The target is a phage transcriptional regulator of the ArpU family, possibly a single domain of it.

Target sequence: MYDLGLIPDYYETARKAKQFLNHNFQHYLNLCGMHRNQLSSPQLSPAPGSTYQNGVEKSVIAEAQDDIDIAEPARRAVSAIYRAMENCTDTMLKPYRRILLGTFIEGKTIPQLSLEIHLSEKSISTKKNDALCEFADRLEFWKRVYKCPEISNLIVRKN

Starting minibinder: SSAAEREVRRILRDVRAFGARKKMDGEDLVQFFSKRGINSLEALVSLLSQVSKAAQREFVDALRAAPSPDDEVTEFIDDLSGALARL

Here is the predicted structure of the unmutated complex.
């Protein structure tokens, strides 16, 4: 009998999530013509791939829009990743959302975050690993919501 | 003294009253400060920066006097103390 994977490898999961946010996330941003700092604003809610494609007799417009939206899968992936970070815990003791957005959207270093949120650099470093593990969990939910099959599972199980 | 001094004194009394009844775990601490409009360490440091060093120290001491089973709370109090020292 297998466990349900309830005991993930903490450090390997955090490391894999960090590499994903540095590399795969950047790749998706490039493919849909975005920069990380543009995500500090509310996401626009584009209509392509929504219910507006259903039953519209103006299929010529929808097909031309579909050709223009070759970046749509990447845009969905970016949305899922951003929502997963946004969905992380953000309390006085667990400022995970703030650490993730500060690090991976705003490009802030641990010393910079330490000055801004008044946690020691050691506290930031530890909480960043906690935040990355929570991000990996939450991404499993949000990638299904946004229909992003290309996003692999970041949760590393202990051998 | 200032409105900040009065607000800090009010919170200090509440911290002591809470600590006398039970140990303050992480959820208790978050809810305690959230009910008082303080939702981040930055906000708490900003408030405490407006009062004397003696009042800041008294506040930290009151938090430490209510020991917690959570290492997170101990680490938070240490970080608060460090942030106030850097002002």
């Amino acid at each position: 009998m297998y466990d349900l994977g309830l005991i993930p490898d903490y450090y390997e999961t955090a490391r894999k999530a960090k590499q994903f946010l540095n590399h795969n996330f950047q790749h998706y941003l490039n493919l849909c013509g975005m920069h990380r700092n543009q995500l500090s604003s509310p996401q626009l809610s584009p209509a392509p791939g929504s219910t507006y494609q259903n039953g519209v007799e103006k299929s010529v417009i929808a097909e031309a829009q579909d050709d223009i939206d070759i970046a749509e899968p990447a845009r969905r992936a970016v949305s899922a990743i951003y929502r997963a970070m946004e969905n992380c815990t953000d309390t006085m003791l667990k400022p995970y959302r703030r650490i993730l957005l500060g690090t991976f959207i705003e490009g802030k270093t641990i010393p910079q975050l330490s000055l801004e949120i008044h946690l020691s650099e050691k506290s930031i470093s530890t909480k960043k690993n906690d935040a990355l593990c929570e991000f990996a969990d939450r991404l499993e939910f949000w990638k299904r919501v946004y229909k992003c099959p290309e996003i692999s599972n970041l949760i590393v199980r202990k051998n | 003294s200032s409105a900040a001094e009065r607000e800090v004194r009010r919170i200090l009394r509440d911290v002591r009253a809470f600590g006398a009844r039970k140990k303050m775990d992480g959820e208790d601490l978050v809810q305690f400060f959230s009910k008082r409009g303080i939702n981040s360490l930055e906000a708490l440091v900003s408030l405490l920066s407006q009062v004397s060093k003696a009042a800041q120290r008294e506040f930290v001491d009151a938090l430490r006097a209510a020991p917690s089973p959570d290492d997170e709370v101990t680490e938070f109090i240490d970080d608060l103390s460090g942030a106030l020292a850097r002002l």

All structures and binding outcomes here are computed predictions rather than measurements.

## E42L and E72R

Swapping E42L and E72R together in the starting binder is predicted to diminish binding sharply. Originally, E42 rests against target H118 and E72 against target L93. The variant cannot be placed reliably on the target, so its contacts are unknown and neither swap can be singled out. The start remains the running best.

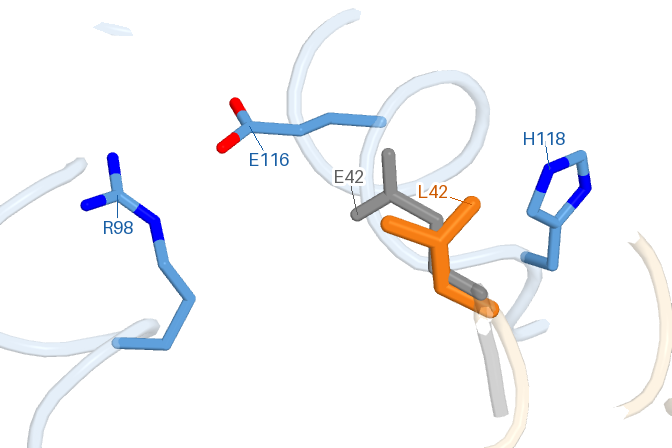
E42L, with the old side chain in gray, the new one in orange, and target R98, E116 and H118 in blue. In every panel, a dashed line is a polar contact in that particular model; the description keeps to bonds found in a majority of the models.

## L41H and E42W

With L41H and E42W, both in helix 3, the binder is less likely to bind, by the model. H41 keeps leucine's contacts with target H118 and L119 and adds hydrogen bonds to the backbone of I117 and H118. W42 only grazes the target around H118, where glutamate sat snugly. The added hydrogen bonds may not repay the cost of burying a polar ring, though either swap could be responsible.

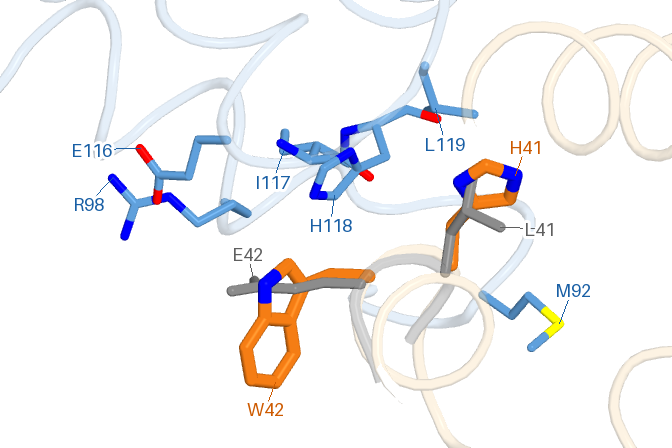
L41H and E42W beside target E116, I117, H118 and L119.

## F76Y

F76Y, in helix 5, is predicted to diminish binding. Tyrosine keeps phenylalanine's contacts with target M92 and L93 and also reaches L119, while binder D79 settles against target S120. These gains do not explain the result; one possibility is that a hydroxyl suits these hydrophobic surroundings poorly.

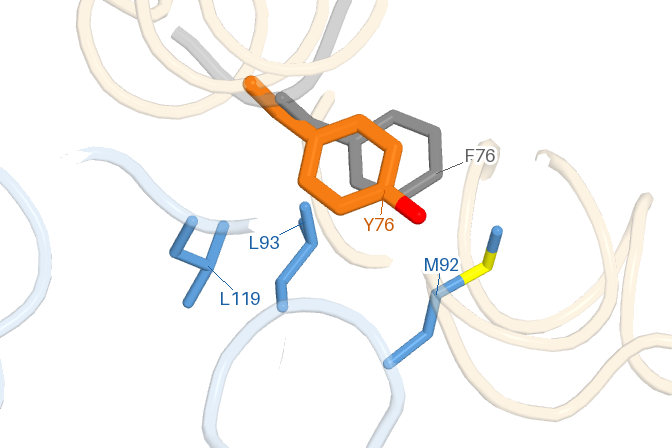
F76Y with target M92, L93 and L119.

## E42A

Predicted binding is about unchanged by E42A, and the swap is not kept. Glutamate lies against target H118, whereas alanine merely brushes E116, I117 and H118. The long acidic side chain therefore seems to contribute little.

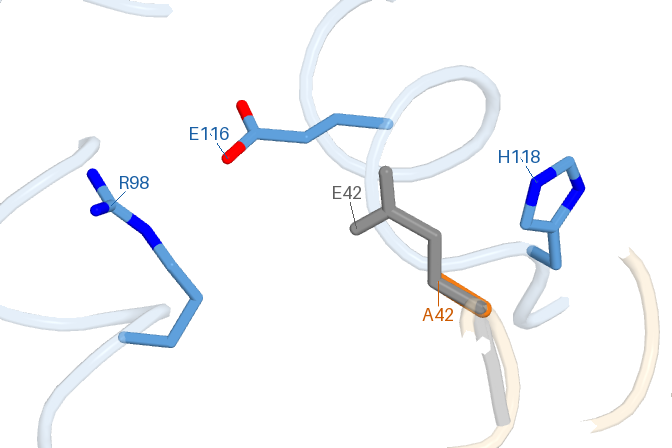
E42A near target R98, E116 and H118.

## V45N and V73M

The variant carrying V45N and V73M is far less likely to bind, by the model. V45 in helix 3 contacts target H118, while V73 in helix 5 has no stable partner on the target. No dependable complex emerges after the swaps. Polar asparagine may spoil the contact with H118, or methionine may disturb the binder's fold.

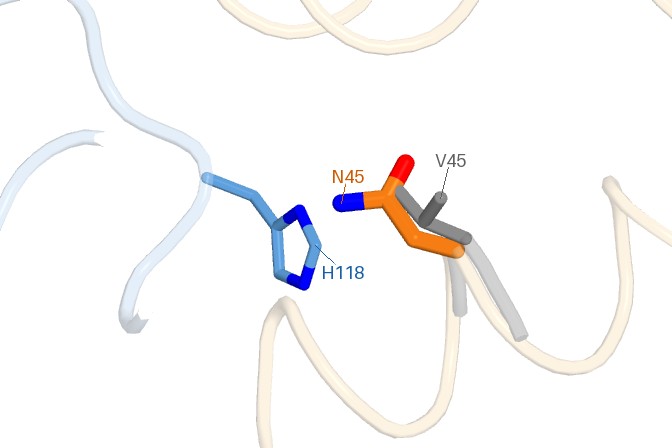
V45N beside target H118.

## D79Y

D79Y alone is predicted to diminish binding greatly. From helix 5, aspartate touches target L119 and hydrogen-bonds to S120 and S123; with tyrosine, the binder's placement becomes uncertain. A compact carboxylate accepts hydrogen bonds from serines well, and a large ring probably cannot reproduce that geometry.

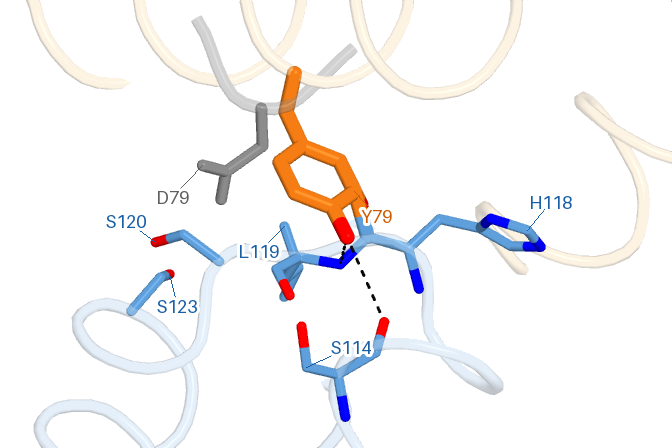
D79Y among target H118, L119, S120 and S123.

## L41R

By the model, L41R leaves the binder about as likely to bind, so leucine stays. Arginine retains the contact with target L119 and trades H118 for I117. Its long aliphatic stem plausibly stands in for leucine.

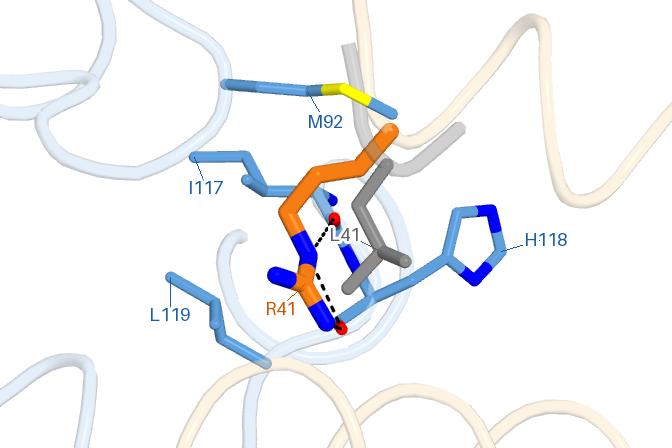
L41R with target M92, I117, H118 and L119.

## F33L

F33L, in helix 2, makes binding much less likely, by the model. Phenylalanine sits against target M92, and the leucine variant has no trustworthy bound arrangement. Aromatic rings pair well with methionine, and hydrophobicity alone appears insufficient here.

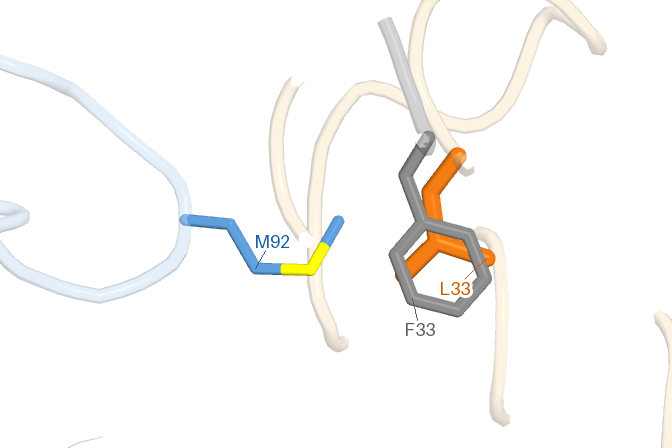
F33L next to target M92.

## E42R

E42R is predicted to leave binding much the same and is not carried forward. Arginine preserves the contact with target H118 and adds a salt bridge to E116. Such a pair may gain little when water competes for both charges.

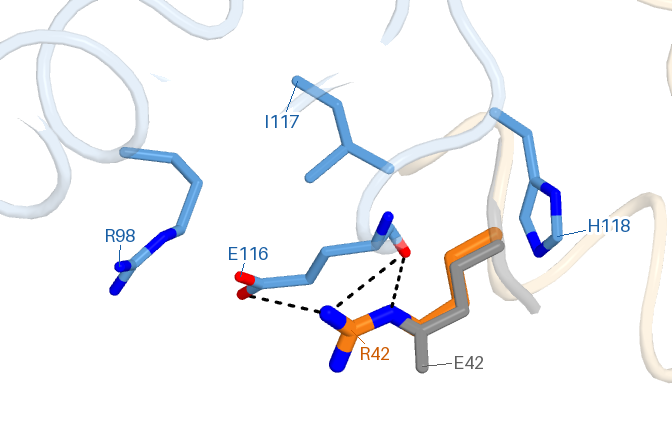
E42R with target R98, E116, I117 and H118.

## E72D and R86A

Together, the helix 5 swaps E72D and R86A are predicted to diminish binding. The shorter D72 only skims target L93, which glutamate contacts fully, and A86 loses arginine's faint touch on target H118. Both swaps reduce reach, and either may account for the decline.

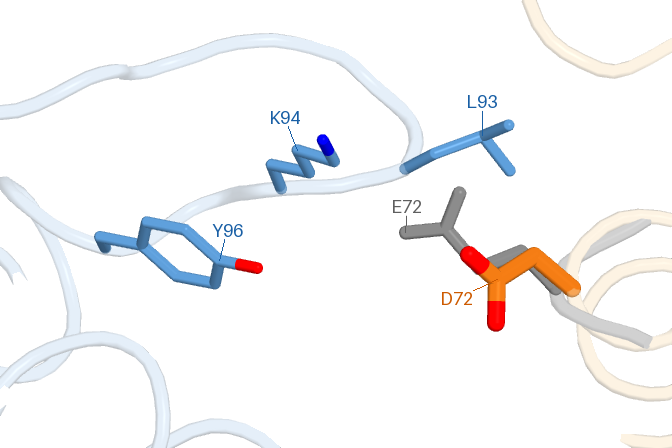
E72D near target L93, K94 and Y96.

## D14N and F33I

Combining D14N with F33I is predicted to boost binding, and this variant becomes the running best. Position 14, in helix 1, has no persistent target contact before or after. I33 meets target M92 more lightly than phenylalanine does, but the surrounding interface shifts. Binder E27 gains target L93, V30 gains M92, and E72 forms a salt bridge with K127, while binder L29 loses L93.

Since leucine fares poorly at 33, isoleucine's branching may matter, or N14 may compensate indirectly. The pair does not separate these explanations.

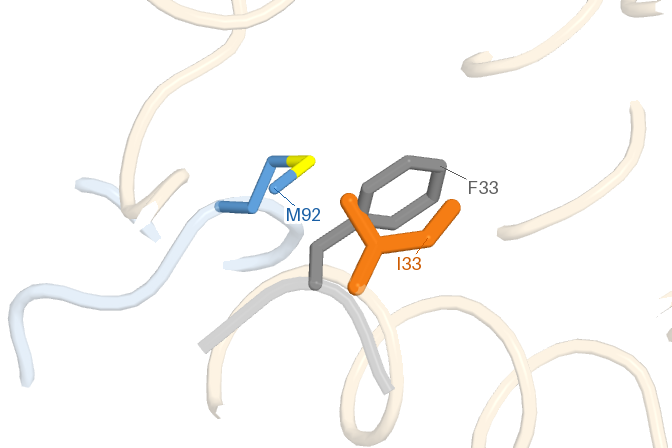
F33I beside target M92.

## V30D

Adding V30D in helix 2 makes the new running best less likely to bind, by the model. Valine nestles against target M92 and L93; aspartate contacts T91 and L93 and hydrogen-bonds to T91 and the backbone of M92 and L93. Binder L29 and E72 gain contact with L93, but E27 loses it, and E72 loses a salt bridge to target K94. Stripping water from a charge beside this hydrophobic patch probably costs more than the hydrogen bonds return.

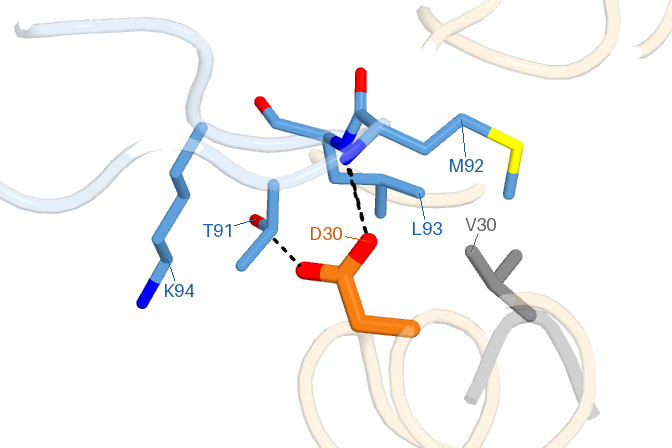
V30D with target T91, M92, L93 and K94.

## S34F and D79L

S34F with D79L is predicted to diminish binding severely. S34 in helix 2 lightly touches target M92, while D79 hydrogen-bonds to target S123 and to both the side chain and backbone of S120. The variant yields no reliable complex. Leucine's side chain cannot make those bonds, a reading consistent with D79Y, although the bulk of F34 may also interfere.

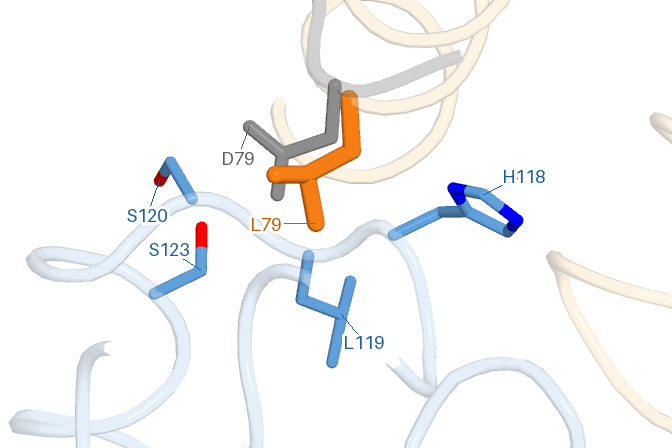
D79L, laid onto the earlier design's pose, with target H118, L119, S120 and S123.

## L44F and E75D

By the model, L44F plus E75D is far less likely to bind. In the running best, L44 in helix 3 grazes target M92, and E75 in helix 5 touches and hydrogen-bonds to target S123. The new contacts cannot be assigned with confidence. Phenylalanine might crowd the binder's helices, or aspartate might fall short of the serine.

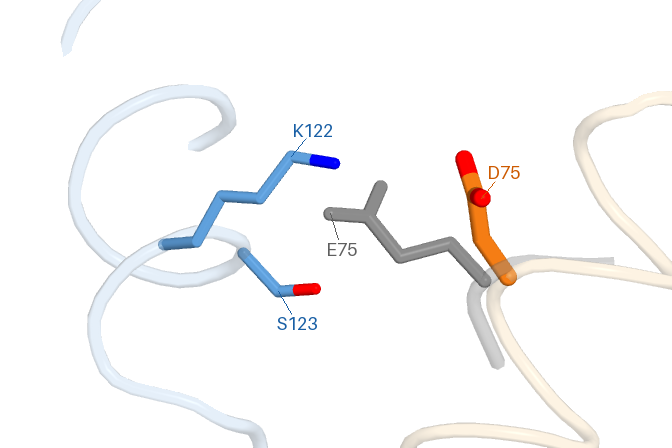
E75D near target K122 and S123.

## L41P

L41P is predicted to boost binding and joins D14N and F33I in the running best. Where leucine contacts target H118 and L119, proline contacts M92, I117 and L119. Binder F76 also gains target L119, while E27 loses L93. Proline often disrupts helices, but here its compact ring seems to fit between the target segments carrying M92 and L119.

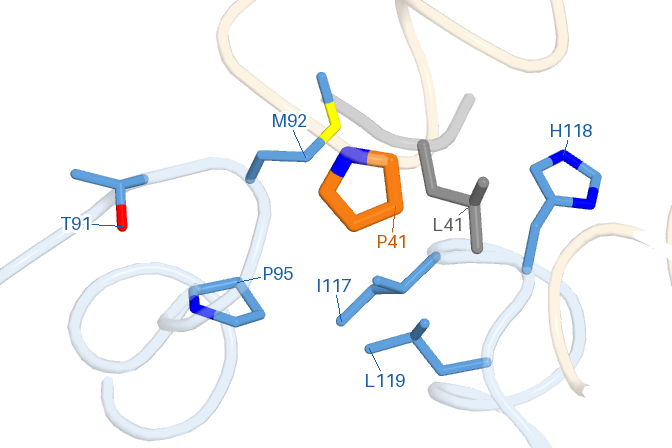
L41P among target M92, I117, H118 and L119.

## I33F and P69G

With I33F and P69G, the design is more likely to bind, by the model, and both swaps are carried forward. The restored phenylalanine lies against target M92, as isoleucine does by this stage. Binder L29 and I38 gain contact with M92, and V30 with target T91. Loop position 69 has no lasting target contact as either residue, though glycine's flexibility could help the helices settle. Neither swap can take the credit alone.

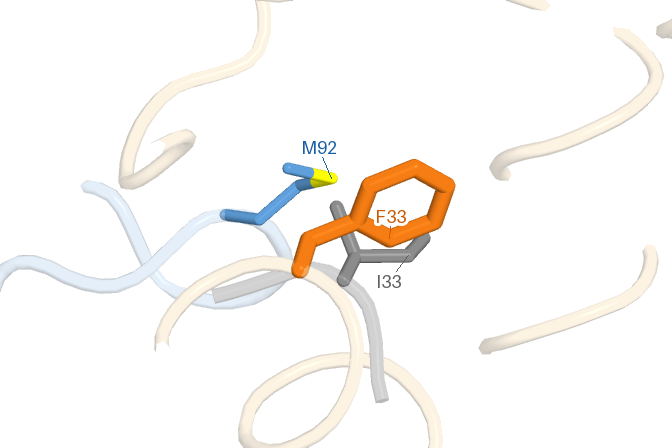
I33F next to target M92.

## L44P and A83L

The pair L44P and A83L is predicted to diminish binding steeply. Beforehand, L44 just reaches target M92, and A83 in helix 5 rests on target H118; afterwards, no convincing placement is found. Proline may break helix 3 at this position, or leucine may be too large for the space beside H118.

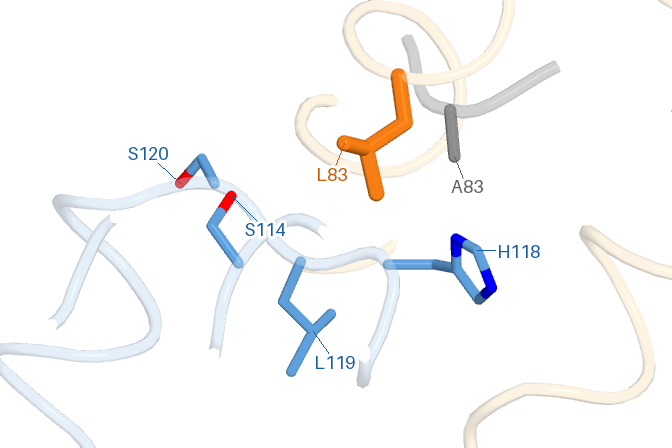
A83L with target S114, H118, L119 and S120.

## V73L and E75V

V73L and E75V together leave predicted binding about level, so the running best stands. L73 loses valine's slight contact with target L93. V75 gives up the hydrogen bond to target S123 and only brushes it, while binder E72 gains a salt bridge to target K94. The E75 hydrogen bond thus appears dispensable, at least in this combination.

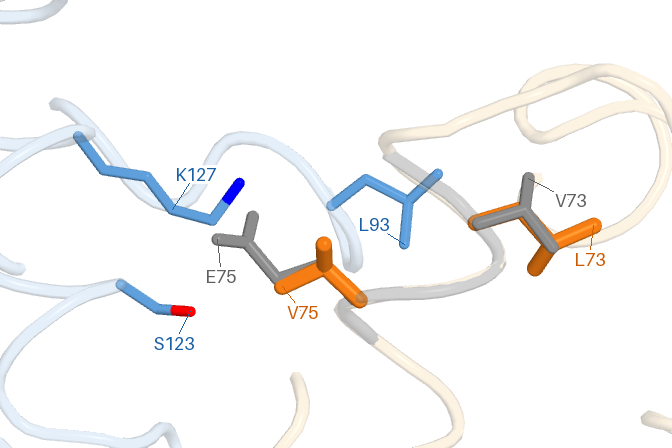
E75V and V73L with target L93, S123 and K127.

## The final design

The overall best differs from the start by D14N, L41P and P69G, with F33 restored. It is far more likely to bind than the start, by the model, and its interface is confidently predicted.

Final sequence: SSAAEREVRRILRNVRAFGARKKMDGEDLVQFFSKRGINSPEALVSLLSQVSKAAQREFVDALRAAPSGDDEVTEFIDDLSGALARL

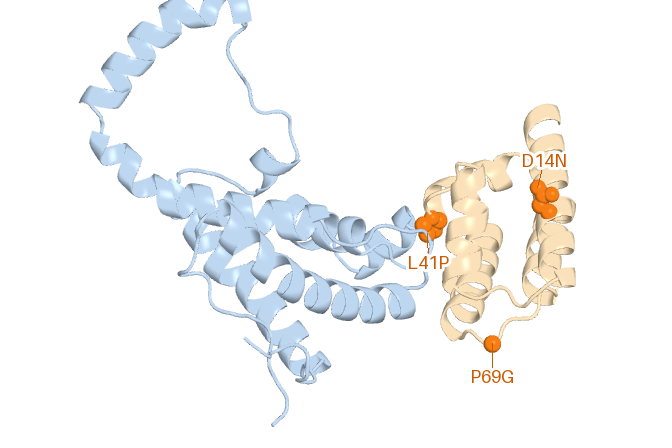
The final complex, with the target in pale blue, the binder in pale orange, and side chains that differ from the start as orange spheres.

## What this target wants

The predictions favor a hydrophobic surface around the target's M92 and L93 loop, supplied by binder L29, V30, F33, I38 and F76. Keep 30 nonpolar and prefer phenylalanine to tyrosine at 76. Shape seems to matter at 33: phenylalanine and isoleucine both appear in improved variants, whereas the lone swap to leucine is strongly disfavored.

Along the target's I117 to S123 stretch, the predictions favor proline at binder position 41, linking M92 with I117 and L119, and aspartate at 79, hydrogen-bonding to S120 and S123. Avoid bulky or nonpolar replacements for D79. Binder V45 and A83 against target H118, E72 against L93 and K127, and binder L44 are prudent to retain, although the evidence for each comes only from paired swaps.

Binder position 42 tolerates alanine or arginine, and 75 tolerates valine alongside V73L. N14 and G69 make no steady target contact, and their individual value is untested. Avoid counting on extra polar contacts alone: the variants adding them at 30, 41 and 42 bring no predicted gain in binding.